Shaping a nanobody against a plasmid stabilization protein

The surface covered by this nanobody was a mostly helical face of a plasmid stabilization protein, with a little strand and loop alongside. Leucines and aromatic rings lay among lysines and a few acidic residues. All structures and binding outcomes here came from computational prediction, and none was measured.

The target sequence: MNVIYLESLKKDLKKIKDKKLLKNLSAVFIKLEDVDDLLKISSVKKLSGHPDAYRIRIGDYRLGIYYNENKLSIARFTEINEVSIARFVKRNDIYKVFP

The starting nanobody: QLQLQESGPGLVKPSETLSLTCTVSGGSISSSIFYWGWIRQPPGKGLEWIGHIDYSGSANYNPSLENRVTISVDTSKNQFSLKLSSVTAADTAVYYCARTLLVALDDGLILVRGQGTLVTVSS

Modelled complex:
Amino acid sequence: MNVIYLESLKKDLKKIKDKKLLKNLSAVFIKLEDVDDLLKISSVKKLSGHPDAYRIRIGDYRLGIYYNENKLSIARFTEINEVSIARFVKRNDIYKVFP
Amino acid sequence: QLQLQESGPGLVKPSETLSLTCTVSGGSISSSIFYWGWIRQPPGKGLEWIGHIDYSGSANYNPSLENRVTISVDTSKNQFSLKLSSVTAADTAVYYCARTLLVALDDGLILVRGQGTLVTVSS
Repeated sequence: MNVIYLESLKKDLKKIKDKKLLKNLSAVFIKLEDVDDLLKISSVKKLSGHPDAYRIRIGDYRLGIYYNENKLSIARFTEINEVSIARFVKRNDIYKVFP
Repeated sequence: QLQLQESGPGLVKPSETLSLTCTVSGGSISSSIFYWGWIRQPPGKGLEWIGHIDYSGSANYNPSLENRVTISVDTSKNQFSLKLSSVTAADTAVYYCARTLLVALDDGLILVRGQGTLVTVSS
């Protein structure tokens, strides 16, 4: 599958120093690149209130995804409890807030 | 299926420049979260990190090699390259290109690696 890694994801990843977490995340990236359908990933869930938004849980983190017409964009990688804190991020056209 | 393939001369004369190219297929080198790296394994020894580069051309090198190494990226060809100048017999090794994720200098997070190419430095 064609996977696009958004700039907002890069900023999230710079905060992470846990090599084991990054290794687990990297395995998910490889799996997403290898599959032809997001629904083949058992840990994926669709987010209500947004037509194309999904998440994949990785430990205490969630990988935020947009998926439409076999185009997959990885937008965020955030700690589960950090979702409410992320809403204080200044609106910025170069940041894609998920959702 | 992302694949990396090394190419270049297998024999290099002492004092000359070792030059290798890595061709990336099944994915884009322009992804902003990956580094594109070179590692090598001398005969009977462990893996040694040489350096890496991001898609924008920002590179980091192993301090022991930095005076002799240049890594370059060509996003239009989906390729990145290694040049190692002033080679000696100590530079004989299997050379691998790799995709890594936000890696420190220790190569601990290699995601995808090429099959490797032997480069022999000999008269």

Residues were numbered sequentially along each chain, not by an antibody scheme. The binder initially met the target through CDR1, around position 33, and CDR3, from about 99 to 112. Each trial was built on and compared with the reference, the best design so far.

The first trial combined S31→T, I33→F, D106→I and L109→Y. Binder I33 nestled among target Y5, L9, K10, L13 and F29, while S31 grazed Y5. Binder D106 formed a salt bridge with target K19, and L109 lay against target L22 and K23. For this binder, the combination was predicted to hinder binding. F33 kept the same neighbors and Y109 added a hydrogen bond to the K19 backbone, but T31 and I106 held nothing steadily. The lost bridge or crowding at 33 may have been responsible.

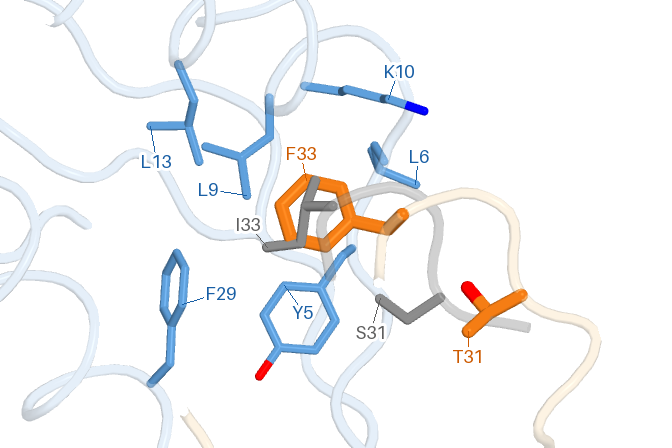
Binder I33→F and S31→T near target Y5, L9, L13 and F29, with old side chains gray, new ones orange and target residues blue. Throughout, dashed lines are the polar contacts of just the one model drawn; some don't hold up in repeat predictions, and the text doesn't count them.

Next, I33→V alone shortened the side chain in that target pocket. Its predicted effect on binding was neutral. Valine lost target F29 but kept the other contacts, which apparently sufficed. The reference stayed unchanged.

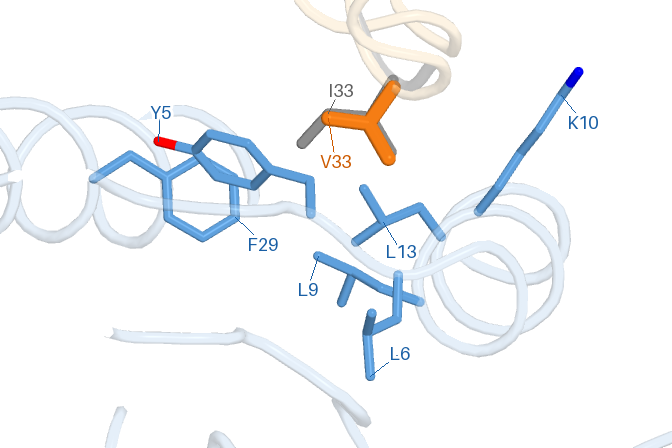
Binder I33→V beside target Y5, L9, K10, L13 and F29.

Then came I33→F, F34→Y, T100→S and L102→T. Beside the pocket-filling I33, binder F34 rested on target Y5 and F29, T100 had no lasting contact, and L102 brushed target L13. The prediction flagged this variant as probably looser than the reference. Y34 hydrogen-bonded to target Y5 and E33 but left F29, and T102 grazed target K10. Both setbacks so far shared F33, suggesting excess bulk without proving it.

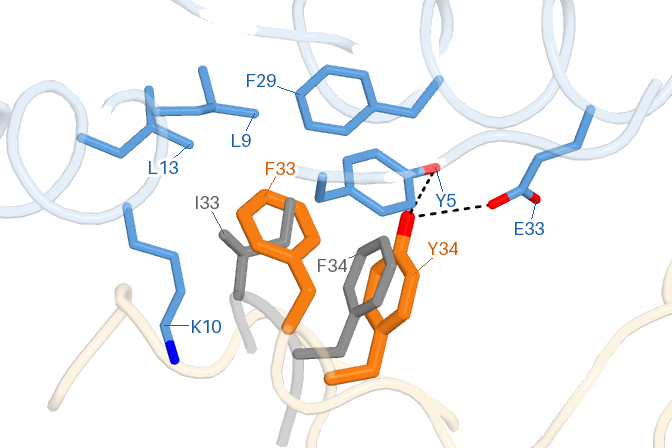
Binder I33→F and F34→Y with target Y5, L13, F29 and E33.

The fourth trial made F34→S, R99→W, D106→W and L111→S. These replaced the ring against target Y5 and F29, the salt bridges to target E33 and K19, and a contact with target S26, respectively. Predicted affinity decreased sharply relative to the reference. The binder could not be placed reliably, plausibly because so many supports went at once.

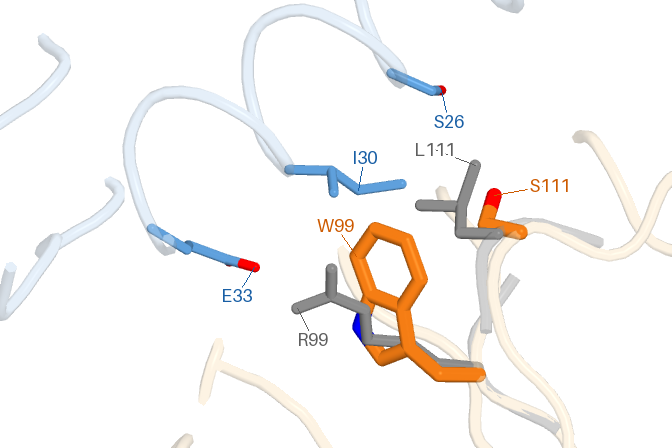
Binder L111→S and R99→W, overlaid on the earlier pose, with target S26, I30 and E33.

I33→F, F34→I and R99→L altered the pair against target Y5 and F29, along with the bridge to target E33. For this binder, they greatly hindered predicted binding. Again no dependable placement emerged. Both such trials had removed the ring at 34 and the charge at 99, hinting that one or both mattered.

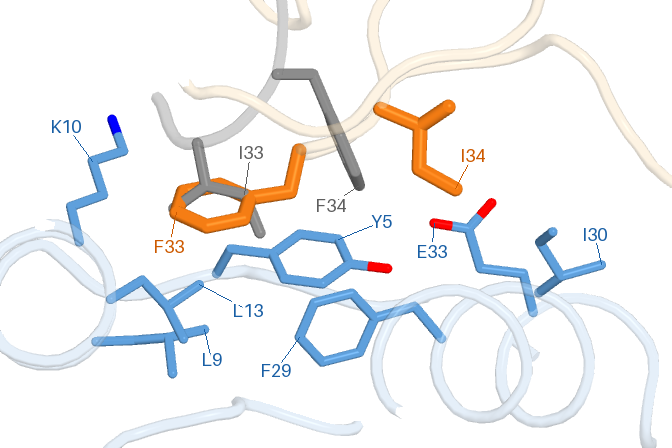
Binder I33→F and F34→I near target Y5, L13, F29 and E33.

S32→V replaced a serine that only skimmed target Y5, E7 and K10. The computed effect on binding was favorable. Valine settled against E7 and K10, probably using the hydrocarbon stems of those charged side chains, and binder L101 and L102 gained contact with target L22 and K10, respectively. This variant became the reference.

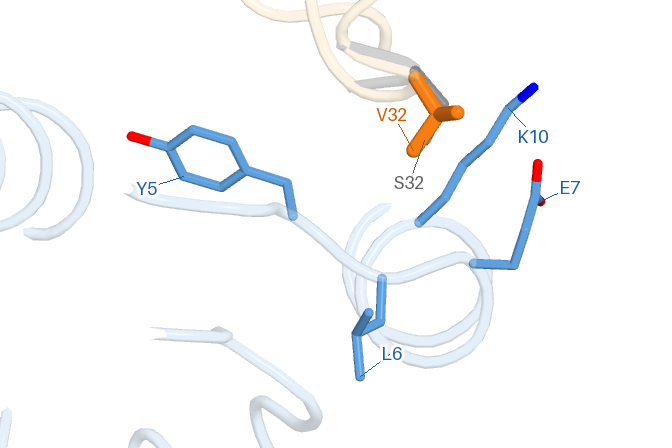
Binder S32→V beside target Y5, E7 and K10.

The seventh trial made V103→T, L105→D and L111→I. Binder V103 touched target L13 and L22, L105 had no steady partner, and L111 met target S26. Predicted binding was probably indistinguishable from the reference, which stayed. T103 lost L13, D105 bridged to target K19, and I111 kept S26, so gain and loss may have cancelled.

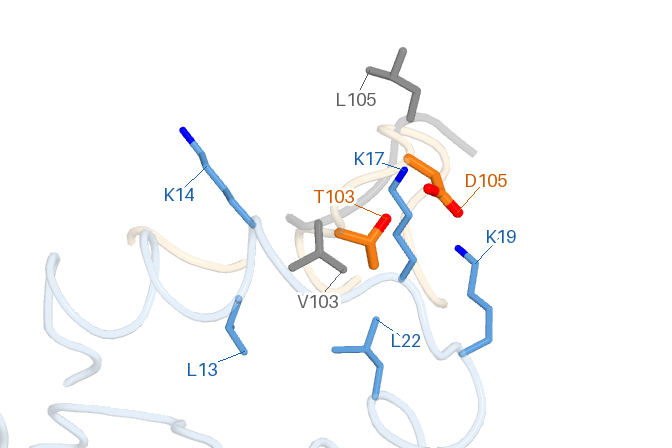
Binder V103→T and L105→D with target L13, K19 and L22.

F34→Y, V103→W and L111→T changed the residues against target Y5, L13 and L22, and S26. Modelled affinity matched the reference, and none was kept. Y34 hydrogen-bonded to target Y5 and E33, W103 moved to target K14, and T111 made only faint contact. The new bonds perhaps offset the lost packing.

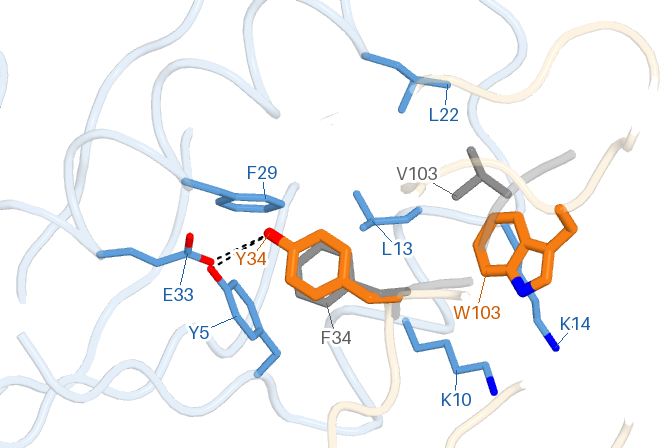
Binder F34→Y and V103→W with target Y5, K14, L22 and E33.

L102→I then accompanied V103→T and L111→I. Binder L102 had rested on target K10, V103 on target L13 and L22, and L111 on target S26. For this binder, the set helped predicted binding, and all three were carried forward. I102 moved to target K14, T103 and I111 kept L22 and S26, and binder A104 and L105 gained target K17. The loop may have seated better along these lysines.

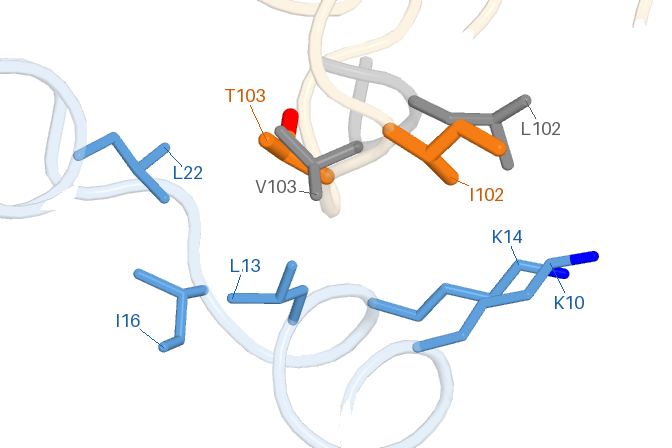
Binder V103→T and L102→I near target K10, L13, K14 and L22.

L105→D alone replaced a leucine now lying against target K17, K19 and L22. Its predicted effect was neutral, and the reference stood. Aspartate only brushed the two lysines, so the leucine's packing seemed dispensable. This variant differed from the seventh only by I102, which pointed to that residue as a source of the preceding gain.

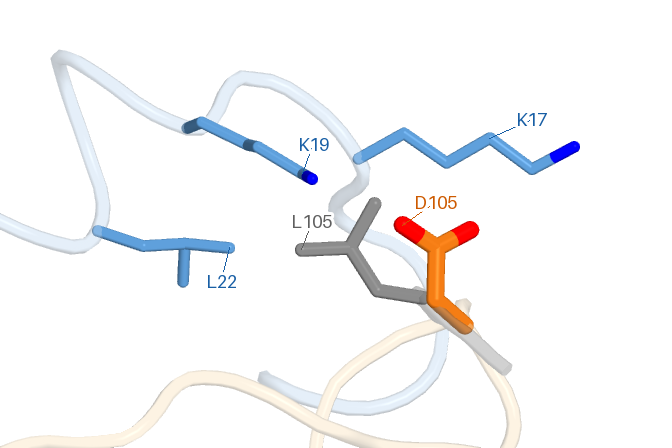
Binder L105→D beside target K17, K19 and L22.

Y55→H changed a CDR2 residue with no lasting target contact. The prediction flagged it as probably no different from the reference, and it was dropped. Histidine found no partner either, as expected for a position outside the interface.

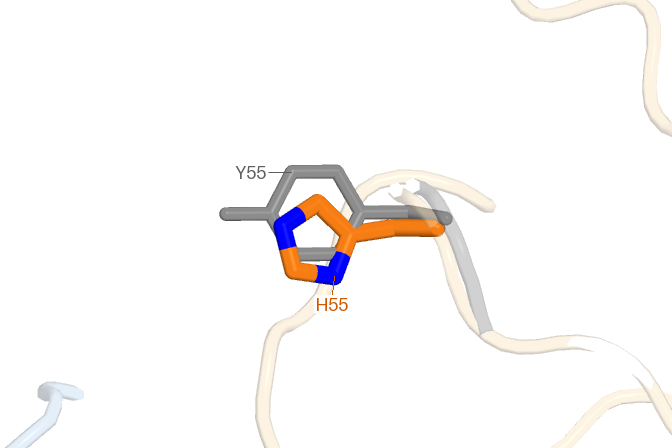
Binder Y55→H, with no target residue near enough to draw.

The twelfth trial made S56→R, T100→S, A104→Y and L105→D. Binder S56 and T100 had no steady partners. A104 lay along target K15, I16 and K17, with a backbone hydrogen bond to I16, and L105 touched target K17, K19 and L22. Predicted affinity increased, and all four entered the reference. R56 grazed target E7, Y104 leaned on K17, and D105 bridged to K19, while other packing rearranged. Better charge pairing may have helped, but D105 alone had been neutral, and no single substitution could take the credit.

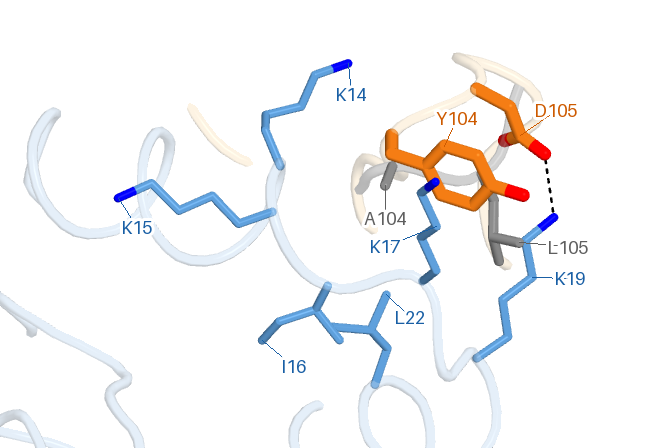
Binder A104→Y and L105→D with target K15, I16, K17 and K19.

S31→V, R99→H, I111→Q and V112→M followed. The old residues had, in order, grazed target Y5, bridged to E33, and touched S26 and I30. For this binder, the set was predicted to hinder binding severely. The binder shifted, Q111 moved to target L22 and K23, and H99 made no bridge. Losing that charge pair was a plausible cause, and new contacts from V31 did not compensate.

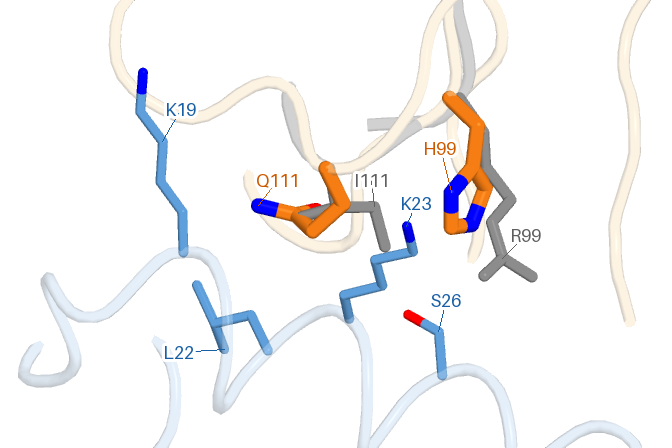
Binder I111→Q and R99→H near target L22, K23 and S26, with the old binder overlaid on the new pose.

V32→E, I33→L and F34→M changed the residues against target K10, the pocket and Y5. The computed effect was strongly detrimental. In a shifted pose, E32 had no steady partner and L33 retained only K10, though M34 still met Y5. CDR1 had seemingly lost its fit to the pocket.

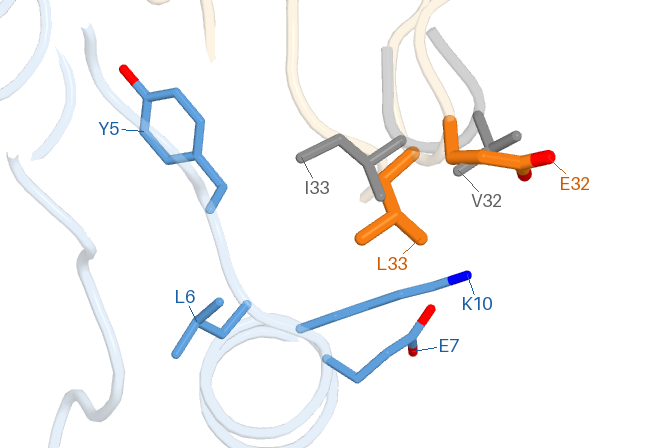
Binder I33→L and V32→E near target Y5, E7 and K10, with the old binder overlaid on the new pose.

V32→K alone replaced the valine against target K10. The prediction flagged it as probably far looser than the reference. Lysine found no stable contact, binder I33 lost target L9, and binder T103 lost its backbone hydrogen bond to target K14. Since glutamate had also disengaged here, a need for compact nonpolar packing seemed likelier than charge repulsion alone.

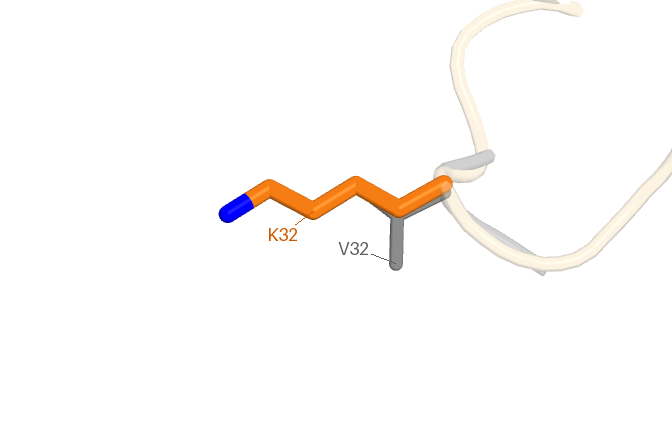
Binder V32→K, with the old binder overlaid on the new pose and no target residue near enough to draw.

Next came R56→K, R99→N, L109→F and I111→L. The old residues had, in order, grazed target E7, bridged to E33, covered L22 and K23, and touched S26. Modelled affinity fell far below the reference. The binder sat differently, with K56 and N99 disengaged, F109 on target K17 and K19, and L111 on L22 and K23. Again the missing bridge was a suspect.

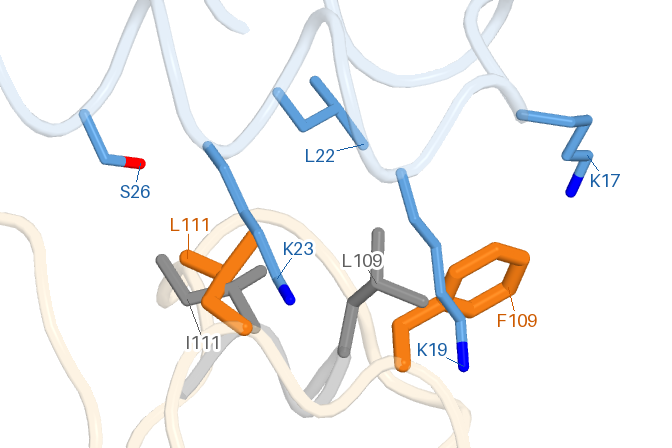
Binder L109→F and I111→L near target K17, K19, L22 and K23, with the old binder overlaid on the new pose.

F34→L exchanged the ring against target Y5 for a branched side chain. Its predicted effect was strongly detrimental. Leucine made no steady contact, and binder V32 and T103 lost contacts too. Hydrophobicity alone apparently could not substitute for an aromatic ring's reach and flat face.

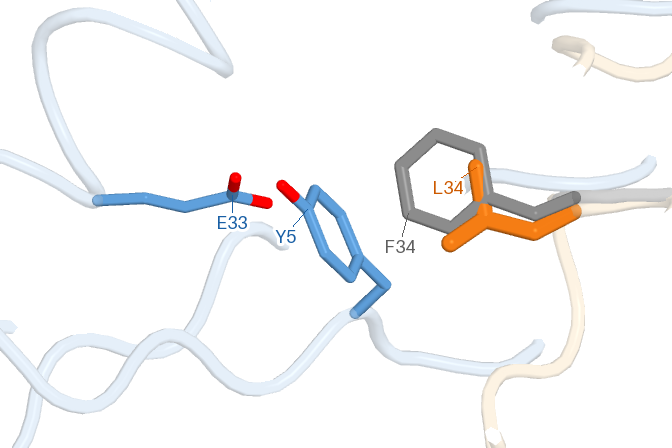
Binder F34→L beside target Y5 and E33.

The best design overall came from the twelfth trial and was predicted to bind far better than the start, with a confidently modelled interface. It carried S32→V, S56→R, T100→S, L102→I, V103→T, A104→Y, L105→D and L111→I.

Its sequence: QLQLQESGPGLVKPSETLSLTCTVSGGSISSVIFYWGWIRQPPGKGLEWIGHIDYRGSANYNPSLENRVTISVDTSKNQFSLKLSSVTAADTAVYYCARSLITYDDDGLIIVRGQGTLVTVSS

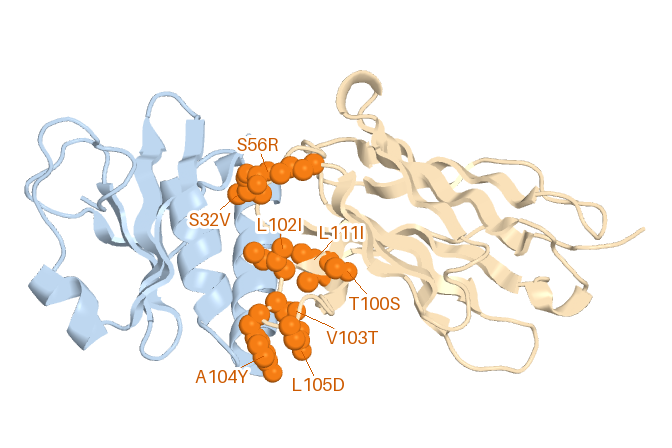
The final complex, with the target pale blue, the binder pale orange and side chains that differ from the start as orange spheres.

In CDR1, the predictions favored a compact nonpolar residue at 32 against target K10, isoleucine or valine at 33 in the pocket around target L9 and L13, and an aromatic ring at 34 against target Y5. In CDR3, they favored arginine at 99 paired with target E33, and probably isoleucine at 102 along target K10 and K14. The best design also laid nonpolar residues at 101, 109, 111 and 112 along the target helix from L22 to I30, put Y104 against target K17, and paired aspartates at 105 and 106 with target K19 and K14, though none of these was shown to help by itself.

The clearest things to avoid were lysine at binder position 32 and leucine at 34, each sharply unfavorable alone in the predictions. Every variant with phenylalanine at 33 or without arginine at 99 also fared worse, although those substitutions always came with others.